An aspartate sits in the short link between a strand and a helix of ferrous iron transport protein A from Corynebacterium, the target of this antibody Fv. Around it lie an arginine-bearing helix, a stretch of exposed strand and a glycine-rich turn. The structures described here are computed, and so every effect on binding is a prediction rather than a measurement.

Target sequence: MIAILAEMEKGQRGRLDGIDHDNVSPECYRRFSQLGFREGCSIEITHHTAGGGVVVRVGSSRYALDAHTARAMRLQV

Starting Fv: VH: EVQLVESGGGLVQPGGSLRLSCAASGFTDLQSYIHWVRQAPGKGLEWVAYIYLLLFPTSYADSVKGRFTISADTSKNTAYLQMNSLRAEDTAVYYCARENIDVDDDEFNIYWGQGTLVTVSS VL: DIQMTQSPSSLSASVGDRVTITCRASQSIRSYVAWYQQKPGKAPKLLIYSASTLQSGVPSRFSGSGSGTDFTLTISSLQPEDFATYYCQQMYITPRTFGQGTKVEIK

Predicted structure:
Amino acid sequence: MIAILAEMEKGQRGRLDGIDHDNVSPECYRRFSQLGFREGCSIEITHHTAGGGVVVRVGSSRYALDAHTARAMRLQV
Amino acid sequence: EVQLVESGGGLVQPGGSLRLSCAASGFTDLQSYIHWVRQAPGKGLEWVAYIYLLLFPTSYADSVKGRFTISADTSKNTAYLQMNSLRAEDTAVYYCARENIDVDDDEFNIYWGQGTLVTVSS
Amino acid sequence: DIQMTQSPSSLSASVGDRVTITCRASQSIRSYVAWYQQKPGKAPKLLIYSASTLQSGVPSRFSGSGSGTDFTLTISSLQPEDFATYYCQQMYITPRTFGQGTKVEIK
Repeated sequence: MIAILAEMEKGQRGRLDGIDHDNVSPECYRRFSQLGFREGCSIEITHHTAGGGVVVRVGSSRYALDAHTARAMRLQV
Repeated sequence: EVQLVESGGGLVQPGGSLRLSCAASGFTDLQSYIHWVRQAPGKGLEWVAYIYLLLFPTSYADSVKGRFTISADTSKNTAYLQMNSLRAEDTAVYYCARENIDVDDDEFNIYWGQGTLVTVSS
Repeated sequence: DIQMTQSPSSLSASVGDRVTITCRASQSIRSYVAWYQQKPGKAPKLLIYSASTLQSGVPSRFSGSGSGTDFTLTISSLQPEDFATYYCQQMYITPRTFGQGTKVEIK
């Protein structure tokens, strides 16, 4: 089942299926890879932020994702 | 101590261009938005644009889309607003604001500069 | 875009009065609303986020409530330093639109 990251609840997890960014530069892809965001990586929702984004766990690290990115990320749950 | 300083405002003719800068100090985390918010003389606040510094997605208000471009140089701790095809209705004080996200709690932290005046007039 | 309609546009009140300002969103924004105070010549100051969470350092006489489309900022006992203009802002989707503002004047 495919879920949109921004719509998932605290404590839910999935594997990255894809990212629908309107403007995906080579720098953006590099930054995603450096942070550990790769197809099939495990992503857990830690909590939602006041600006509509989410904090996620990827590996041993936690990252805040903005609302636009969180709405563009699809996870296989 | 954190500080934001806007610069680059001034008088410009319609159709002209300006680049605003928002220099930040005391910030080290890239899990932050930089916003531009403007306020025309005697009017309310209008959100203009943001950039998220971790991944560089941007978003714009419809009133400026296609004319304004937000960008950031994280090595200089500075964000920019490139304003092209300026119109009289773009006359405003332009504030930058930095929204920090703490991954360990859900507190909302936002810091504002003091603004820079842009006047678009013949 | 989500429209934020603030009411009233202005009000006059005495020190000690209870003041209520409302904001209506054109569609549900769940609880993704912030309230700001702005004094003349100054940048806005955050009071409330997530509809009801009081920002650190903001006096407890300020409170927020609501969810969905209808939101309220309340000042339980107006103080002289509360003379300002107040704005709501939705933070659910971009553009992060502001209400038009409410000017609070001390009688």

The aspartate is Asp66. Target residues carry no prefix, while H: and L: mark the binder's heavy and light chains, each numbered sequentially. Every variant is built on, and compared with, the best design so far.

## Glutamine in CDR-H1

How does H:Gln31Asn fare against the target? It is predicted to fare worse. The glutamine rests against Ala64 and hydrogen-bonds to its backbone. Asparagine keeps the packing but loses the bond, probably because its amide sits on a shorter stalk. A new backbone bond from H:Asp102 to His47 does not compensate.

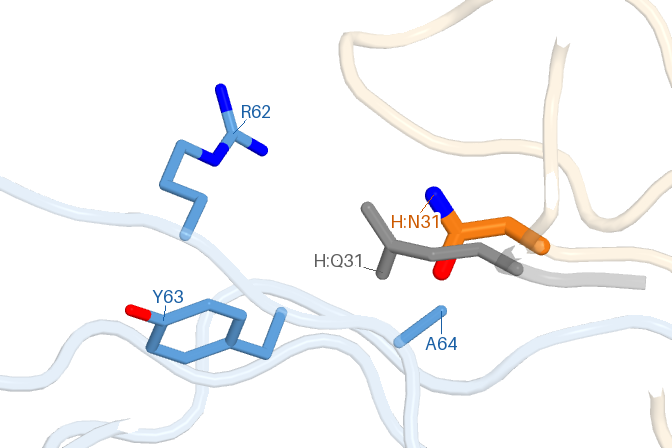
H:Gln31Asn beside Arg62, Tyr63 and Ala64, with the old side chain in gray, the new one in orange and target residues in blue. These views use one predicted model apiece and draw its polar contacts as dashes; the text goes by what most predictions agree on, which may be fewer bonds.

## Tyrosine in CDR-H2

Is binding preserved in the H:Tyr52Asn variant? No, the models suggest it is reduced. The tyrosine lies across Ala64, Leu65 and Asp66 and bonds to the Ala64 backbone, whereas asparagine only grazes Ala64 and Asp66. H:Gln31 and H:Tyr33 find new backbone partners, but these apparently cannot replace a broad ring.

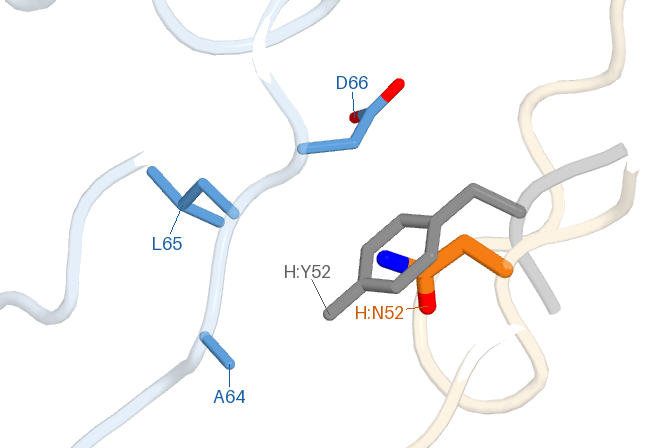
H:Tyr52Asn with Ala64, Leu65 and Asp66.

## Rings in both chains

What happens to binding with H:Tyr52His and L:Tyr49Trp together? It is predicted to fall sharply. Histidine puts a smaller, more polar ring over Ala64 to Asp66, and tryptophan enlarges a framework residue that only brushed Ala50. The complex can no longer be modeled with confidence, so there are no new contacts to read, and neither swap can be singled out.

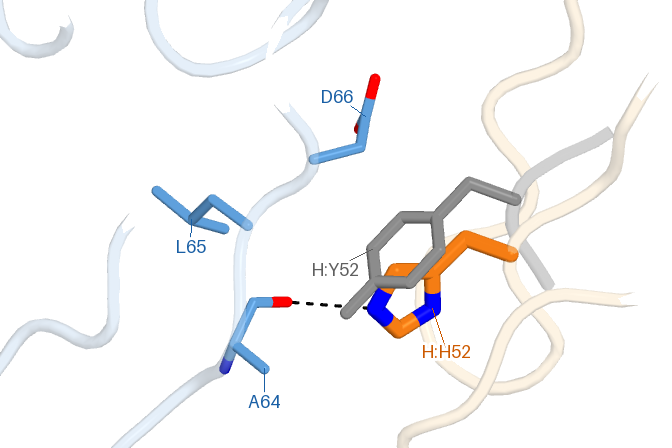
H:Tyr52His with Ala64, Leu65 and Asp66.

## Threonine by the helix

How would H:Leu55Thr change the interaction? By prediction, it would hardly change it. This CDR-H2 leucine leans on Arg31 and Phe32 in a target helix. The smaller threonine keeps only Phe32, while H:Tyr50 gains a bond to the His68 backbone and H:Pro57 meets Asp66, perhaps offsetting the loss. Leucine stays.

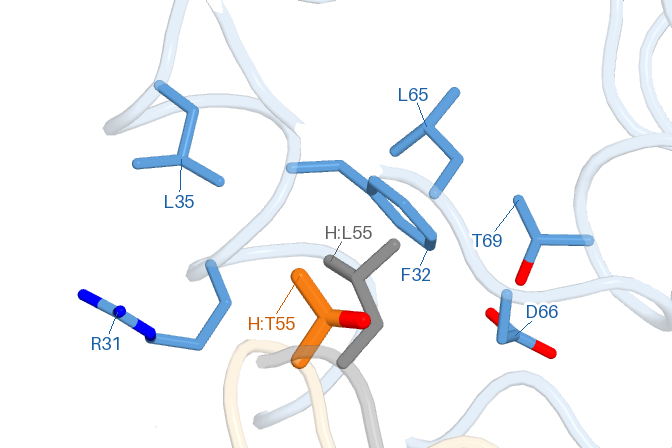
H:Leu55Thr among Arg31, Phe32, Leu35 and Thr69.

## A leucine isomer

Would swapping in H:Leu55Ile be an upgrade? No, the prediction is more of a wash. Isoleucine keeps Arg31 and Phe32 and also reaches Cys28 and Thr69. It is just as nonpolar as leucine, and touching more residues brings no evident benefit, so the swap is not kept.

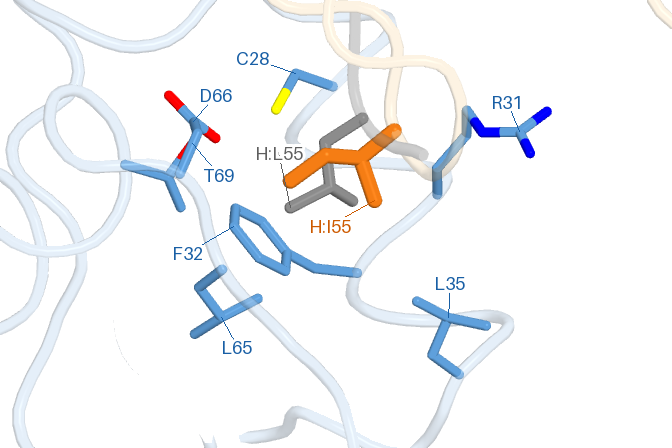
H:Leu55Ile among Cys28, Arg31, Phe32 and Thr69.

## Around the glycine-rich turn

How does the pairing of H:Ile101His and L:Tyr32Phe compare? It does worse in the models. In CDR-H3, the isoleucine covers Ala64, but histidine contacts Thr49 instead. In CDR-L1, phenylalanine keeps the tyrosine's contacts with Ala50 and Gly52 and adds Gly51. H:Val103 also slips off Arg62. Losing nonpolar cover on the strand may be the cost, though the swaps are not tested separately.

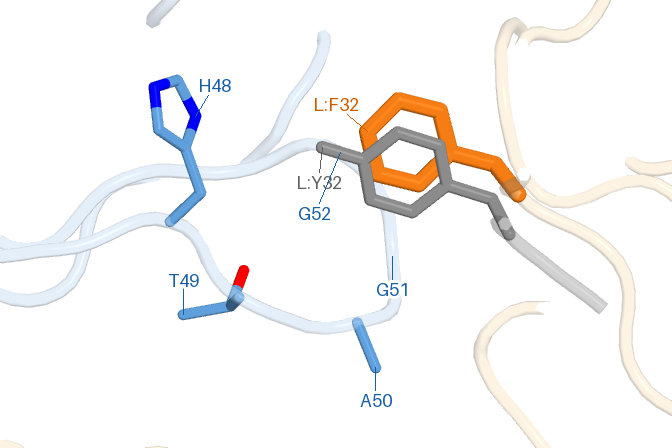
L:Tyr32Phe beside Ala50, Gly51 and Gly52.

## A charge by the helix

Does binding survive H:Leu55Glu intact? No, it is expected to weaken. Glutamate touches Phe32, Leu65 and Thr69 and hydrogen-bonds to Thr69, but it gives up leucine's contact with Arg31 and forms no salt bridge there. H:Tyr33 also loses its bond to the Ala67 backbone. Shielding a carboxylate from water among nonpolar side chains probably costs more than the new bond repays.

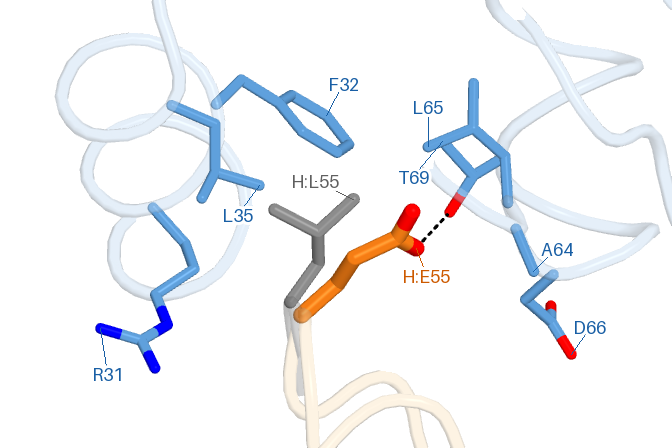
H:Leu55Glu among Arg31, Phe32, Leu65 and Thr69.

## Asparagine in CDR-H3

What does H:Asn109Asp do to binding? Predicted binding goes up, and this becomes the best design so far. Neither residue makes steady contact with the target. Elsewhere, H:Tyr50 and H:Pro57 settle against Asp66, and H:Tyr50 bonds to the His68 backbone, while backbone bonds to Arg31 and Arg71 disappear. The added charge may act indirectly, through loop shape, but the contacts do not explain the gain.

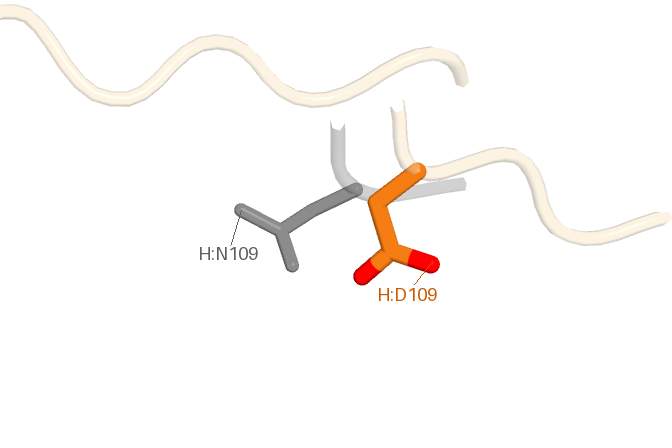
H:Asn109Asp, with no target residue close enough to be drawn.

## Shorter side chains in CDR-H1 and CDR-H2

How would H:Gln31Asn with H:Phe56Ala affect the interaction? The models say it would weaken it. Asparagine again loses the Ala64 backbone bond and now scarcely reaches that residue. Alanine contacts Glu27 where phenylalanine lay against Arg31, and H:Leu54 and H:Leu55 both leave Leu35. Since H:Gln31Asn was unfavorable alone, the alanine's share is unclear.

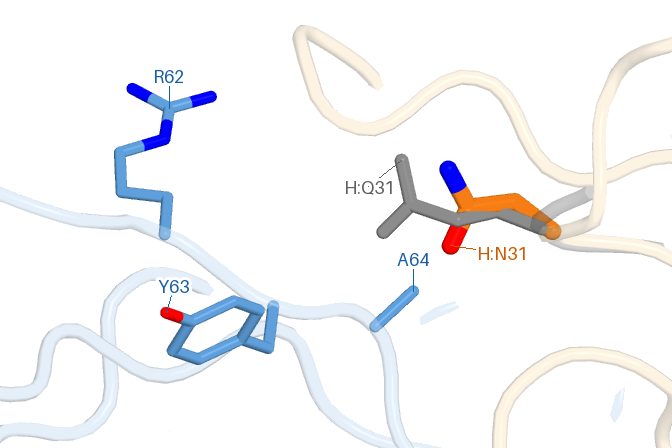
H:Gln31Asn beside Arg62, Tyr63 and Ala64.

## Either side of the strand

Suppose H:Tyr52Phe and H:Val103Leu go in together: is that an upgrade? Yes, a predicted upgrade, and both are carried forward. Phenylalanine loses the bond to the Ala64 backbone yet still covers Ala64, Leu65 and Asp66, suggesting that the ring matters more than the hydroxyl. In CDR-H3, leucine keeps valine's contact with Val55 and its backbone bond to Arg62, and extends to Ala64. Fuller nonpolar cover may explain the gain, but the credit belongs to the pair.

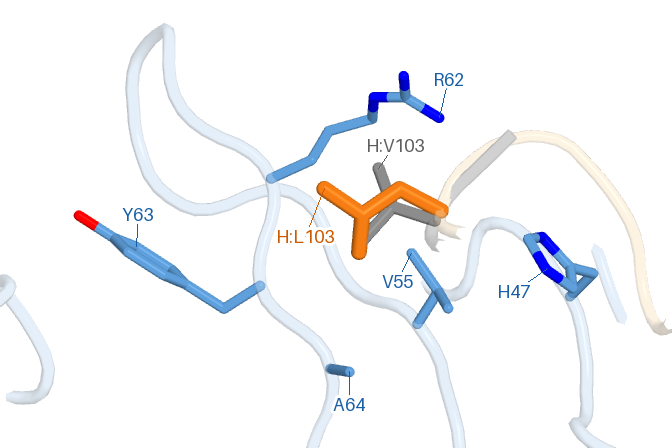
H:Val103Leu among Val55, Arg62, Tyr63 and Ala64.

## Isoleucine in CDR-L3

How does L:Ile93Thr measure up? It fares about equally in the models. Isoleucine rests against Arg71. Threonine does too and adds a hydrogen bond, while L:Tyr92 also engages that arginine. Such bonds may gain little because water satisfies the same groups well. Isoleucine stays.

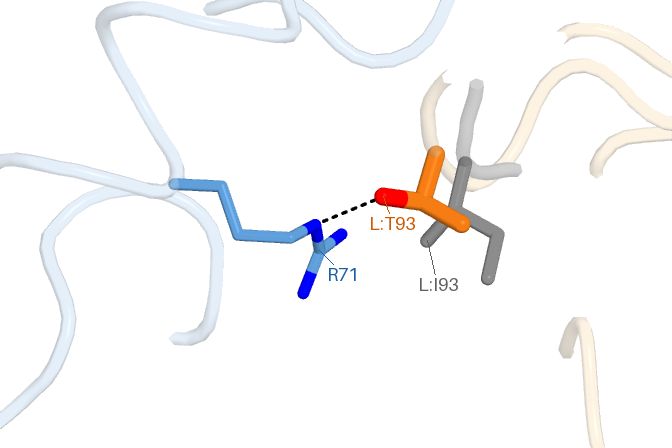
L:Ile93Thr beside Arg71.

## Aspartate in CDR-H3

Is binding preserved with H:Asp105Ser? Yes, predicted binding is essentially preserved. This position bonds to His47 through its own backbone, which serine does as well as aspartate, and H:Asp102 adds a similar bond. The carboxylate seems dispensable, but with no gain the swap is left behind.

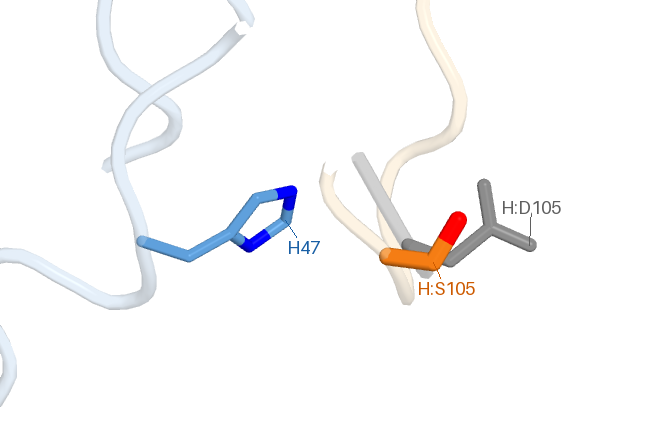
H:Asp105Ser beside His47.

## Glutamate in a new setting

What happens when H:Leu55Glu is made in the current design? Binding is predicted to drop steeply. Here leucine lies against Arg31, Phe32 and Leu35 and makes a backbone bond to Arg31, while glutamate retains only Phe32. Farther away, H:Leu103 leaves Ala64, and L:Arg30 and L:Tyr92 let go of Glu7. A charge in this nonpolar patch seems to unsettle the wider interface.

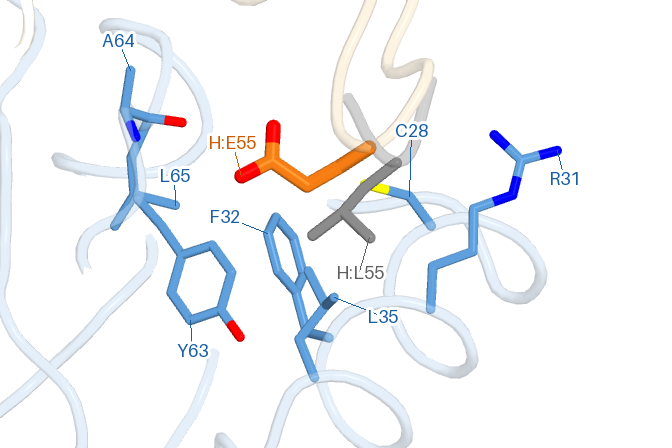
H:Leu55Glu among Arg31, Phe32 and Leu35.

## Serines in CDR-H3

How would H:Asp102Ser plus H:Asp105Ser alter the interaction? The prediction is little change. H:Asp102 only skims His47 and Val55, whereas its serine replacement makes a backbone bond to His47. H:Ser105 keeps the aspartate's backbone bond to the same histidine. Main-chain bonding plausibly needs neither negative charge, and the pair is not adopted.

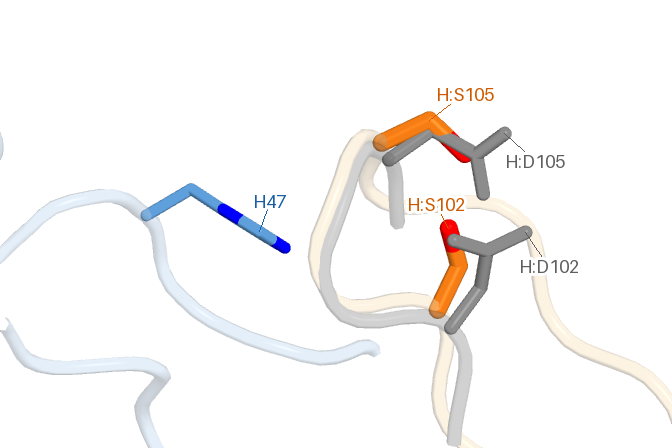
H:Asp102Ser and H:Asp105Ser beside His47.

## Histidine and lysine in CDR-H2

Would H:Phe52His with H:Pro57Lys be an upgrade? No, it is a large predicted downgrade. Lysine keeps proline's contact with Asp66, adds a salt bridge to it and bonds to His68. Histidine bonds to the Ala64 backbone but loses phenylalanine's packing across Ala64 to Asp66. H:Tyr50 also loses its packing on Asp66 and its bond to the His68 backbone. The lost ring contact fits the earlier swaps at H:52, though lysine may share the blame by displacing H:Tyr50.

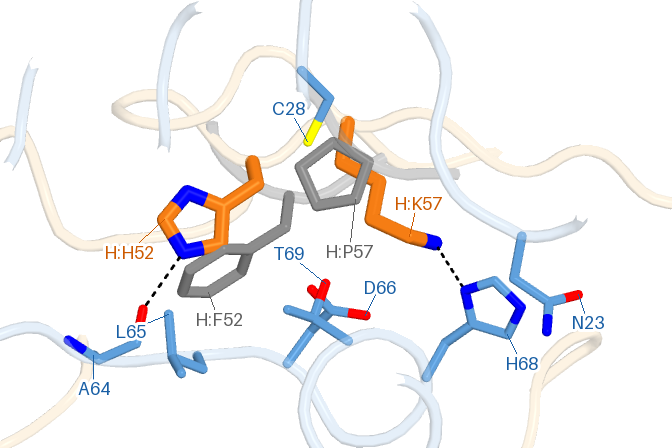
H:Phe52His and H:Pro57Lys around Ala64, Leu65, Asp66 and His68.

## Phenylalanine by the helix

How does H:Phe56Leu fare? About equally, according to the models. Leucine lies against Arg31 just as phenylalanine does, so an aromatic ring seems unnecessary at this CDR-H2 position. H:Leu54 gains a backbone bond to Arg31, while the light chain's bonds to Glu7 disappear. Phenylalanine stays.

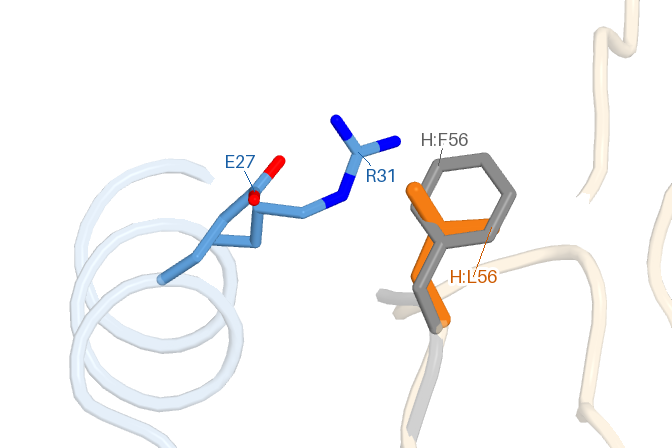
H:Phe56Leu beside Glu27 and Arg31.

## Proline in CDR-H2

Is binding preserved in the H:Pro57Ser variant? It is predicted to be preserved and improved, and the swap is kept. Proline only rests against Asp66, while serine hydrogen-bonds to it and touches Cys28. Nearby, H:Leu54 bonds to Arg31 through the backbone, H:Leu55 trades Leu35 for Thr69, and H:Phe56 meets Glu27. A small hydrogen-bond donor suits a carboxylate, and removing proline's rigid ring may also let the loop settle.

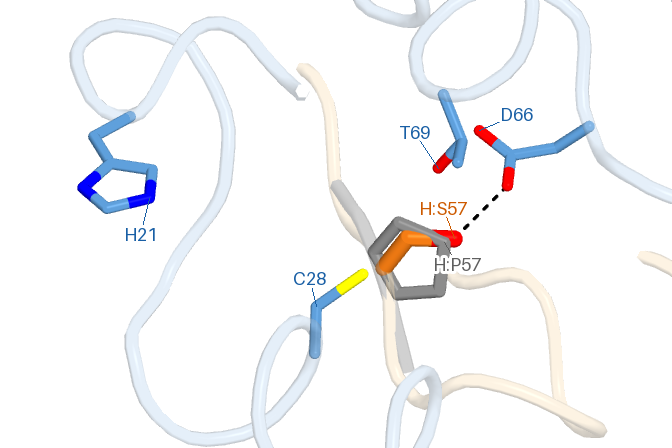
H:Pro57Ser with Cys28, Asp66 and Thr69.

## What the target wants

The best design overall carries H:Tyr52Phe, H:Pro57Ser, H:Val103Leu and H:Asn109Asp. Its interface is modeled with confidence, and it is predicted to bind far better than the starting Fv.

Final Fv: VH: EVQLVESGGGLVQPGGSLRLSCAASGFTDLQSYIHWVRQAPGKGLEWVAYIFLLLFSTSYADSVKGRFTISADTSKNTAYLQMNSLRAEDTAVYYCARENIDLDDDEFDIYWGQGTLVTVSS VL: DIQMTQSPSSLSASVGDRVTITCRASQSIRSYVAWYQQKPGKAPKLLIYSASTLQSGVPSRFSGSGSGTDFTLTISSLQPEDFATYYCQQMYITPRTFGQGTKVEIK

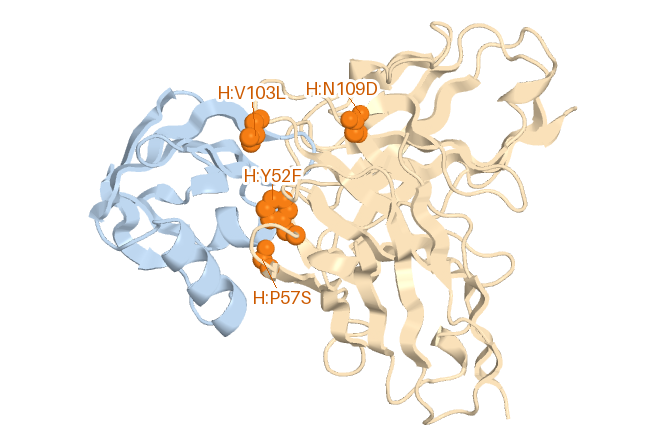
The whole final complex, with the target in pale blue, the binder in pale orange and the side chains that differ from the start as orange spheres.

The predictions favor covering the stretch from Arg62 to Asp66, with a broad, largely nonpolar ring at H:52, aliphatic side chains at H:101 and H:103, and a glutamine at H:31 long enough to reach the Ala64 backbone. Asp66 is well served by neutral hydroxyl donors at H:50 and H:57. Against Phe32, H:55 needs an uncharged side chain, with leucine, isoleucine and threonine performing alike. Aspartate is favored at H:109 for reasons that remain unclear.

The final model also has a salt bridge from H:Asp104 to Arg62, and H:Phe108, L:Tyr32, L:Met91 and L:Arg96 around the glycine-rich turn, though none of these is varied alone. H:56, H:102, H:105 and L:93 tolerate the modest swaps described for them.

The models argue against glutamate at H:55, a shortened amide at H:31, and smaller polar residues at H:52. A new hydrogen bond or salt bridge is no guarantee of better predicted binding, especially when nonpolar packing is lost along the way.